User: The target is a ketosteroid isomerase-like protein from Hephaestia caeni: MTDTPESMNLLADRFFTAVEAGDIDMIANIYAEDGIIWKSFDEIETTAAQSLAYLAGARGRLRDVKYKNIRRSVFAGGFVQQHRYTCIRRSDGKAFDFPACLVVTVQDNRFVRIEEYYDSTNRKELISGD
The starting binder is a nanobody: EVQLVESGGGLVQTGDSLRLSCAASGSISSSALWAWFRQAPGKQRELVARVMSDGSTYYADFAKVRFTISRDTAKQTVYLQMSSLRPEDTAVYYCAVFSSDGAYWGQGTQVTVSS

The predicted pose of the binder on its target:
Amino acid sequence: MTDTPESMNLLADRFFTAVEAGDIDMIANIYAEDGIIWKSFDEIETTAAQSLAYLAGARGRLRDVKYKNIRRSVFAGGFVQQHRYTCIRRSDGKAFDFPACLVVTVQDNRFVRIEEYYDSTNRKELISGD
Amino acid sequence: EVQLVESGGGLVQTGDSLRLSCAASGSISSSALWAWFRQAPGKQRELVARVMSDGSTYYADFAKVRFTISRDTAKQTVYLQMSSLRPEDTAVYYCAVFSSDGAYWGQGTQVTVSS
């Protein structure tokens, strides 16, 4: 398995495209089974399984999920990505648009750790206010 | 305007210790992640260590035993204490700061470890 910058970019592209599409099967294939997702606003580690359950539920709560203004810096064993996350909440039509930064660790072509840096106010409203 | 300046690099011998410093000018979010990366000639840049806003740390496997990352929030400075240096640690070491608002990189400081 190659660890070239090109292969890392392809893997990252597949992941974010899958999230935009709500393609939970593709996301599950990219997550390592024991993968961990950490978020700066609550500083809680969640498992890949917990993240998949959240994303599956998000398909019913959110529409028009997009990653905009992507800037990515690839390094050996992972990448940093900055973007704006935008979506529309289905329950009330409220639009969300906030900046984020992710640091992703990759082993054997799978995401073993994601660290997400968000503004806590915007993110808390999105995940709790459905 | 944020700028990161690394210092503390140099030429040392196998087994020596070095302490790298990286100071930020301008205002850095208290929730930012501070990190050290390194890049050897002909190789991809690789993560060495990072310290998160809650103070927790994460290290690459090669760094877990020999390197320590720390920060001084009041001085907006991150450190990398390197011990038991080996020739394979020879690289340019880069400081980086990541937040929801952006990513900032230093220009790098050369560390060379002779056998």
Where does it sit?

Advisor: Mostly against the target's strands. Its framework meets target P5, F75 and A76, CDR1 meets Y117, CDR2 faces W38, E43, R113 and E115, and CDR3 reaches V80, Q82, P99 and Y118. Numbering is sequential along each chain, with no antibody scheme. All structures and binding effects here are computed, not measured, and may be mistaken.

User: Binder R50 forms a salt bridge with target E115 but lies near the similarly charged R113. What does R to M at position 50 do?

Advisor: Predicted affinity is lower, so the starting design remains the current lead. The variant cannot be placed reliably. Losing the salt bridge probably costs more than relieving the repulsion gains.

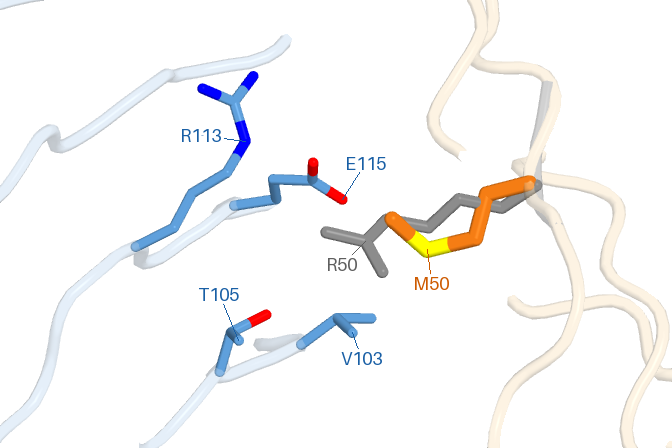
R to M at position 50, overlaid on the earlier pose, with the old side chain gray, the new one orange and target residues, including R113 and E115, blue. Only one of the repeated predictions is pictured each time, with dashes for its possible hydrogen bonds; the text goes by what most predictions agree on, which may be fewer bonds.

User: Binder A103 rests against target Q82. What about A to V at position 103?

Advisor: The modelled interaction gets weaker, and alanine stays. No dependable pose emerges, but a branched side chain may crowd this spot.

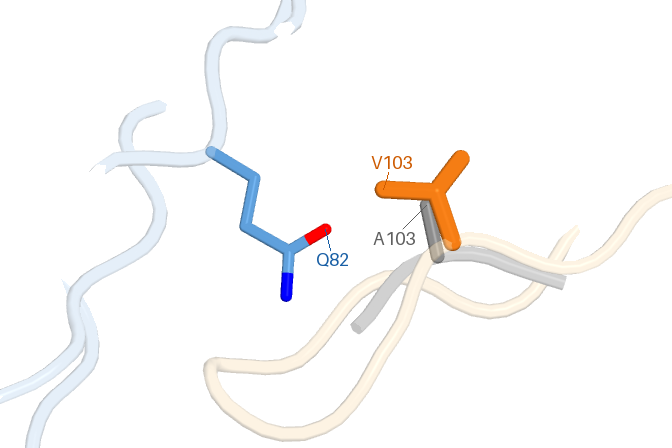
A to V at position 103, beside target Q82.

User: Binder S53 only grazes target W38 and E43. How does S to L at position 53 fare?

Advisor: It is predicted to impair binding and is dropped. Its contacts are uncertain, though a nonpolar leucine may be a poor neighbour for the charged target E43.

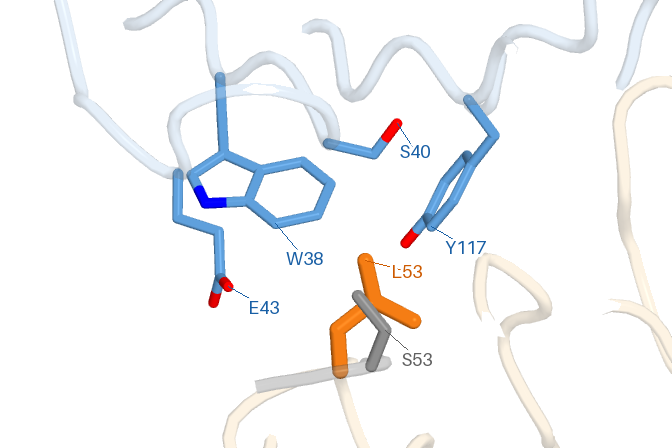
S to L at position 53, near target W38 and E43.

User: Binder G102 makes scant contact with target Q82. What follows from G to S at position 102?

Advisor: Predicted affinity is higher, making this the current lead. Binder S102 forms a backbone hydrogen bond to target Q82. Nearby, binder S100 gains a backbone-to-backbone hydrogen bond with target A100, and binder D101 settles against target P99. Replacing a flexible glycine may steady CDR3 along the target strand.

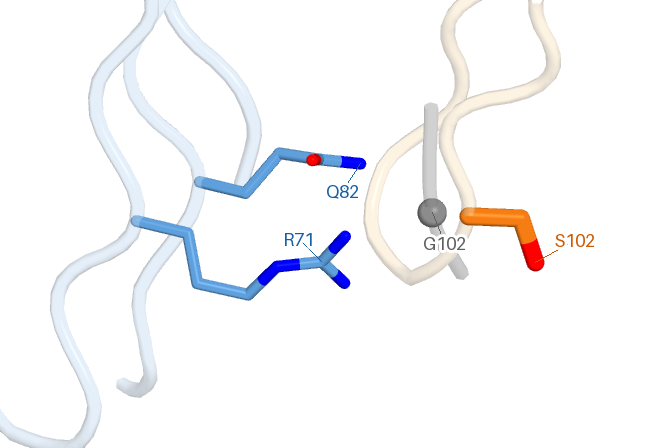
G to S at position 102, with target R71 and Q82.

User: Binder Y58 in CDR2 lies against target R113. And Y to I at position 58?

Advisor: The modelled interaction gets stronger, so the mutation is carried forward. The smaller, aliphatic isoleucine touches the same arginine, and the contacts do not explain the gain.

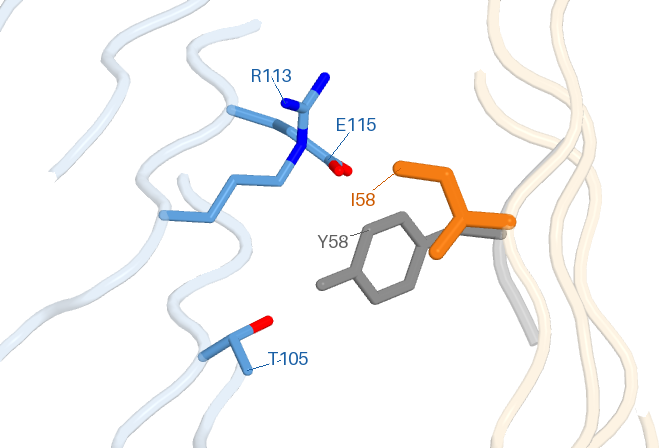
Y to I at position 58, near target T105, R113 and E115.

User: Binder S31 brushes target S40, Y117 and D119, binder D101 rests on target P99, and binder A103 now just grazes target Q82. What if a trial combines S to G at position 31, D to A at position 101 and A to L at position 103?

Advisor: Predicted affinity is much lower, and none is kept. The complex has no reliable arrangement. Crowding by leucine would fit the valine result, but the three effects cannot be separated.

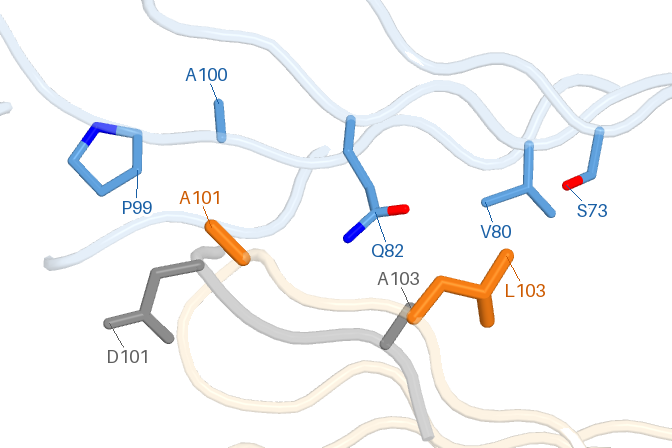
D to A at position 101 and A to L at position 103, with target Q82, P99 and A100.

User: Binder S31 therefore still only skims target S40, Y117 and D119. What does S to N at position 31 do?

Advisor: It is predicted to improve binding and joins the current lead. Asparagine hydrogen bonds to target S40 and to the backbone of Y118. Its longer amide side chain probably reaches partners that serine cannot.

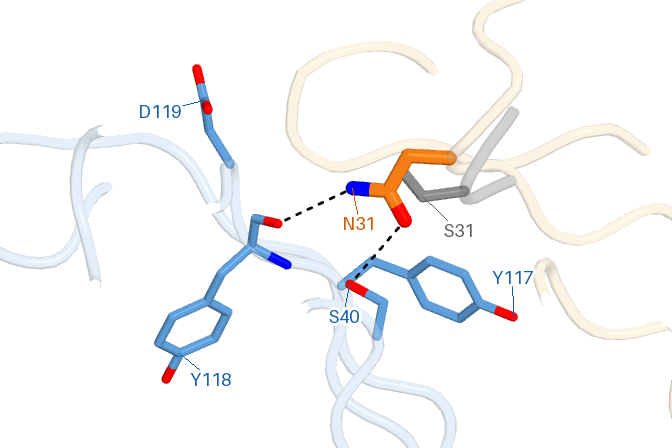
S to N at position 31, with target S40, Y117, Y118 and D119.

User: Binder L33 sits against target V103 and Y117. How about L to I at position 33?

Advisor: The modelled interaction gets weaker, so leucine stays. Isoleucine keeps the contact with target Y117 but loses V103. Branching closer to the backbone seems to fit this hydrophobic patch less well.

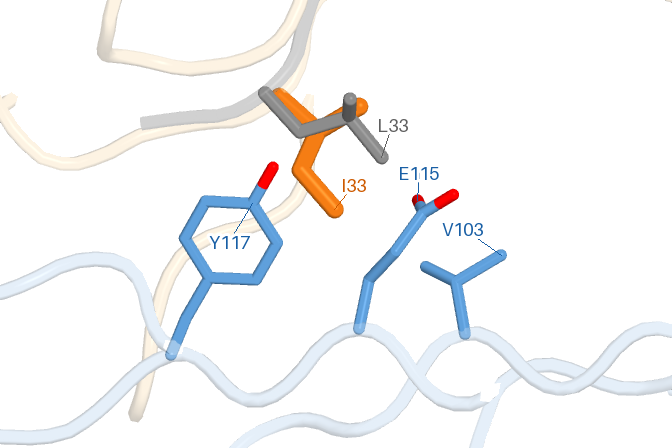
L to I at position 33, near target V103 and Y117.

User: Binder F98 touches target V80. Binder S100 contacts target P99 and Y118 and pairs with the backbone of A100, while binder D101 also touches P99. What comes of F to I at position 98, S to R at position 100 and D to S at position 101 together?

Advisor: Predicted affinity is higher, and all three enter the current lead. Binder I98 nestles against target C101, V103 and Y117. Binder R100 makes a backbone-to-backbone hydrogen bond with target Y118 and leans on D119, while binder S101 contacts target P99 and A100.

Elsewhere, binder R45 gains contact with target F75, binder S53 hydrogen bonds to target E43, and binder M52 leaves target W38. Binder N31 trades its earlier hydrogen bonds for one to the backbone of target S40. The interface appears to resettle, and no single mutation can take the credit.

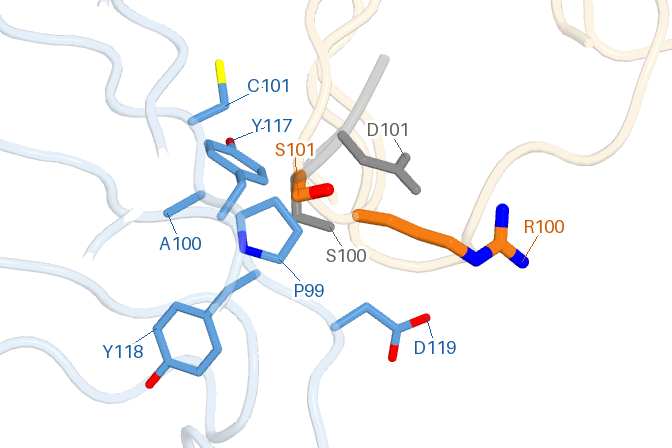
S to R at position 100 and D to S at position 101, with target P99, A100, Y118 and D119.

User: With binder S101 against target P99 and A100, what does the reversal, S to D at position 101, do?

Advisor: The modelled interaction gets much weaker, and serine is retained. No trustworthy pose is available. Earlier leads tolerate aspartate, so its charge or size probably becomes a problem in the loop as arranged with binder I98 and R100.

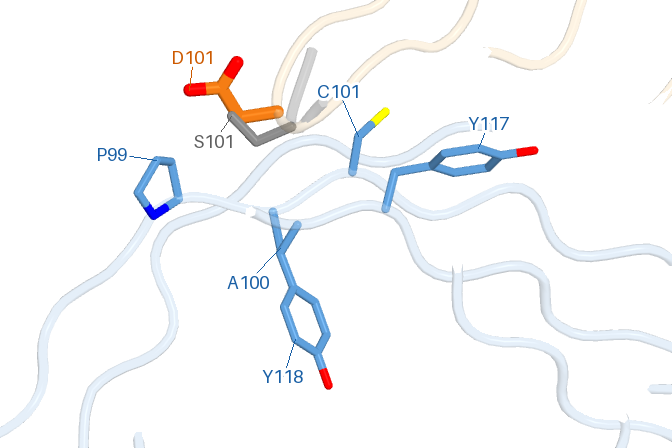
S to D at position 101, beside target P99 and A100.

User: Binder N31 hydrogen bonds to the backbone of target S40. What about N to G at position 31?

Advisor: Predicted affinity is about the same, and the current lead keeps asparagine. Glycine only brushes target Y117, and binder L33 loses contact with target V103. The asparagine's hydrogen bond apparently adds little in this version of the interface.

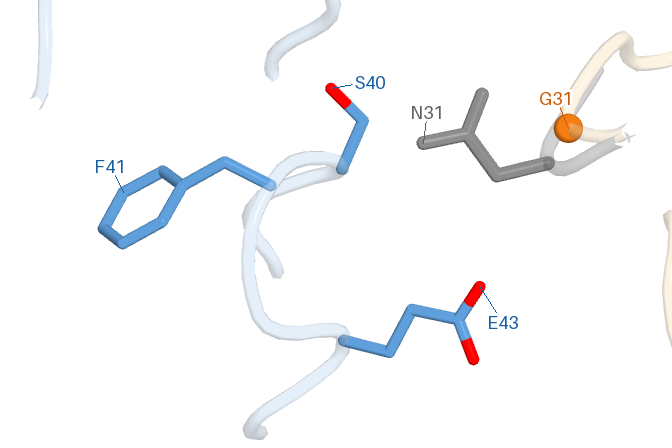
N to G at position 31, with target S40, F41 and E43.

User: Binder S53 hydrogen bonds to target E43. How does S to K at position 53 fare?

Advisor: The modelled interaction is essentially unchanged, so serine stays. Lysine lies against target E43 and forms a salt bridge with it. The cost of desolvating and ordering a long side chain may cancel that attraction. Lysine's fit also suggests that size alone does not explain the leucine result.

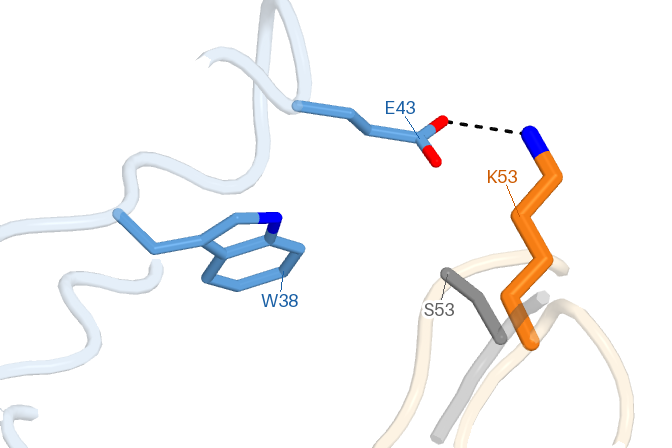
S to K at position 53, near target W38 and E43.

User: Binder R50 pairs with target E115 near R113, binder R100 engages target Y118 and D119, and binder A103 touches target Q82 and bonds to it through the backbone. What happens with R to F at position 50, R to T at position 100 and A to F at position 103?

Advisor: Together they are predicted to impair binding severely and are discarded. The new contacts cannot be assigned. A lost salt bridge and added bulk at binder position 103 both echo earlier trials, but neither is isolated here.

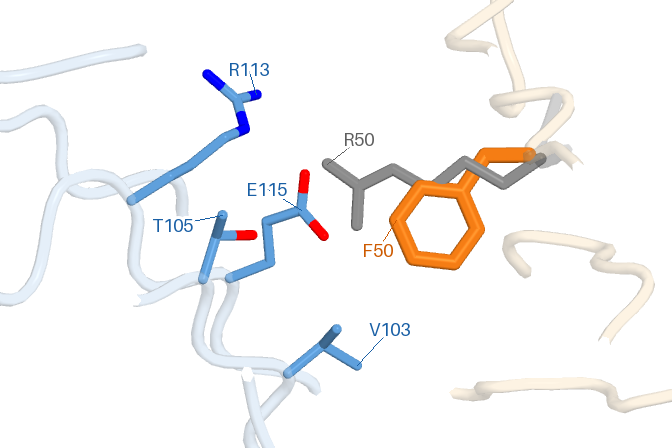
R to F at position 50, overlaid on the earlier pose, near target R113 and E115.

User: Binder I98 contacts target C101, V103 and Y117. What does I to L at position 98 do?

Advisor: Predicted affinity is far lower, so isoleucine remains. Without a reliable pose, the cause is unclear. The two are equal in size, and earlier leads accommodate phenylalanine, so side-chain shape may matter within this particular loop arrangement.

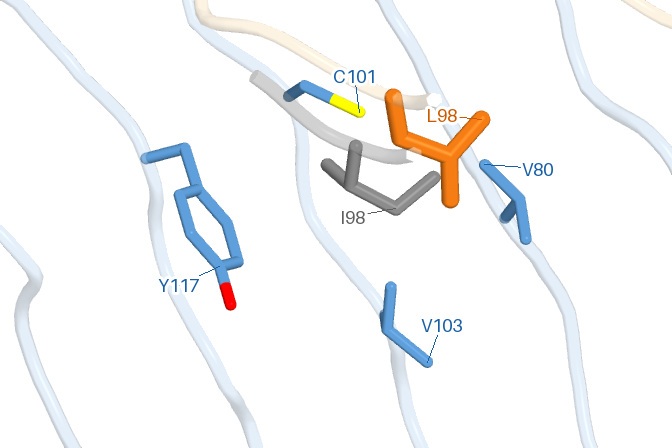
I to L at position 98, with target V80, C101, V103 and Y117.

User: Binder N31, S53 and R100 hydrogen bond to target S40, E43 and Y118, respectively. What about N to Q at position 31, S to E at position 53 and R to I at position 100?

Advisor: The modelled interaction gets far weaker, and the current lead stands. The variant's placement is uncertain. Glutamate could repel target E43, and isoleucine removes a positive charge beside target D119, but any of the mutations might contribute.

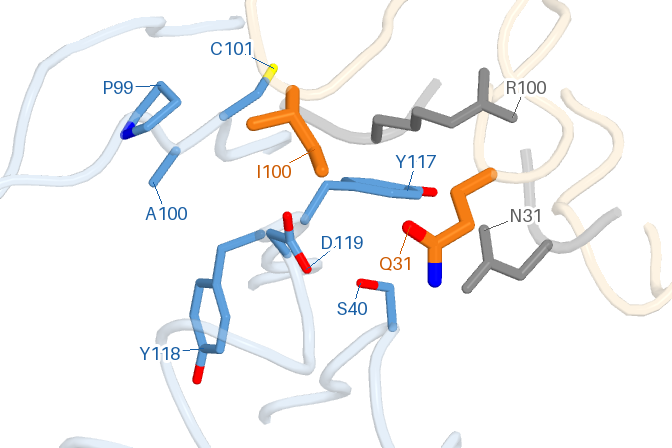
R to I at position 100 and N to Q at position 31, with target S40, Y118 and D119.

User: Binder A103 still rests on target Q82, with its backbone hydrogen bond. And A to N at position 103?

Advisor: This is predicted to impair binding greatly, so alanine stays. No convincing pose results. Since both polar asparagine and nonpolar valine fare worse than alanine, limited room is the likelier explanation.

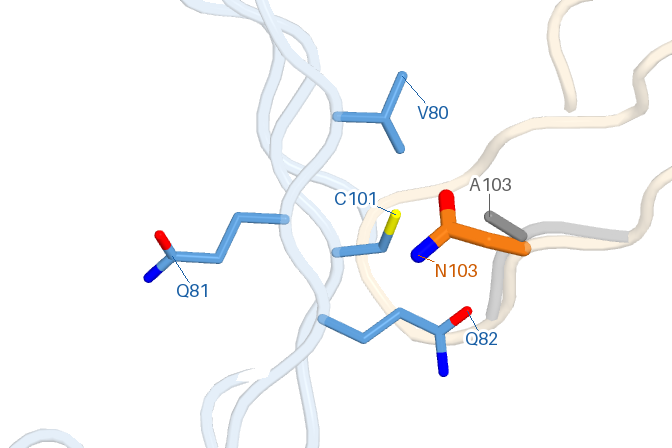
A to N at position 103, overlaid on the earlier pose, near target V80 and Q82.

User: Which design comes out best overall?

Advisor: The lead from the combined mutations at positions 98, 100 and 101: EVQLVESGGGLVQTGDSLRLSCAASGSISSNALWAWFRQAPGKQRELVARVMSDGSTIYADFAKVRFTISRDTAKQTVYLQMSSLRPEDTAVYYCAVISRSSAYWGQGTQVTVSS

It carries S to N at position 31, Y to I at position 58, F to I at position 98, S to R at position 100, D to S at position 101 and G to S at position 102. Its predicted affinity is much higher than the starting design's, and its interface is modelled with confidence.

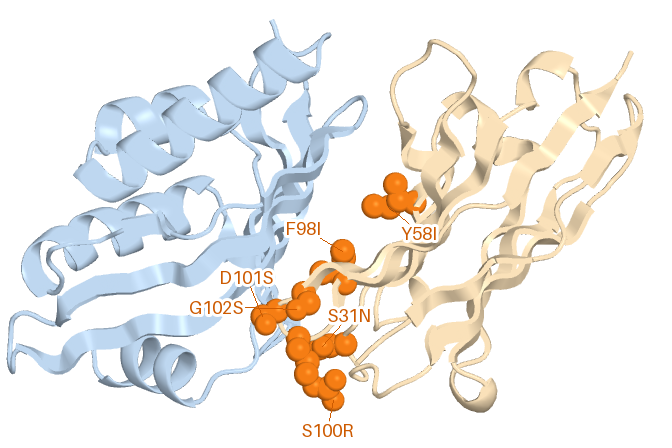
The final complex, with the target pale blue, the binder pale orange and side chains that differ from the start as orange spheres.

User: What does this target want from a binder?

Advisor: The predictions favor precisely shaped aliphatic side chains on target V103 and Y117, namely binder L33 and I98. They also favor binder R50 opposite target E115, and a CDR3 whose backbone hydrogen bonds to target Y118 and Q82, here with binder R100, S101, S102 and a small A103. Isoleucine is preferred to tyrosine at binder position 58, for unclear reasons.

Binder position 53 accepts serine or lysine facing target E43, and N31 helps initially but later matters little. Framework contacts, untested by mutation, complete the interface: binder F37, Q44 and R45 around target P5, F75 and A76, and binder W105 on target S73 and V80.

In the binder, the predictions argue against removing the charge at 50, enlarging 103, placing leucine or possibly an acid at 53, restoring aspartate at 101 alongside I98 and R100, and treating leucine and isoleucine as interchangeable at 33 or 98.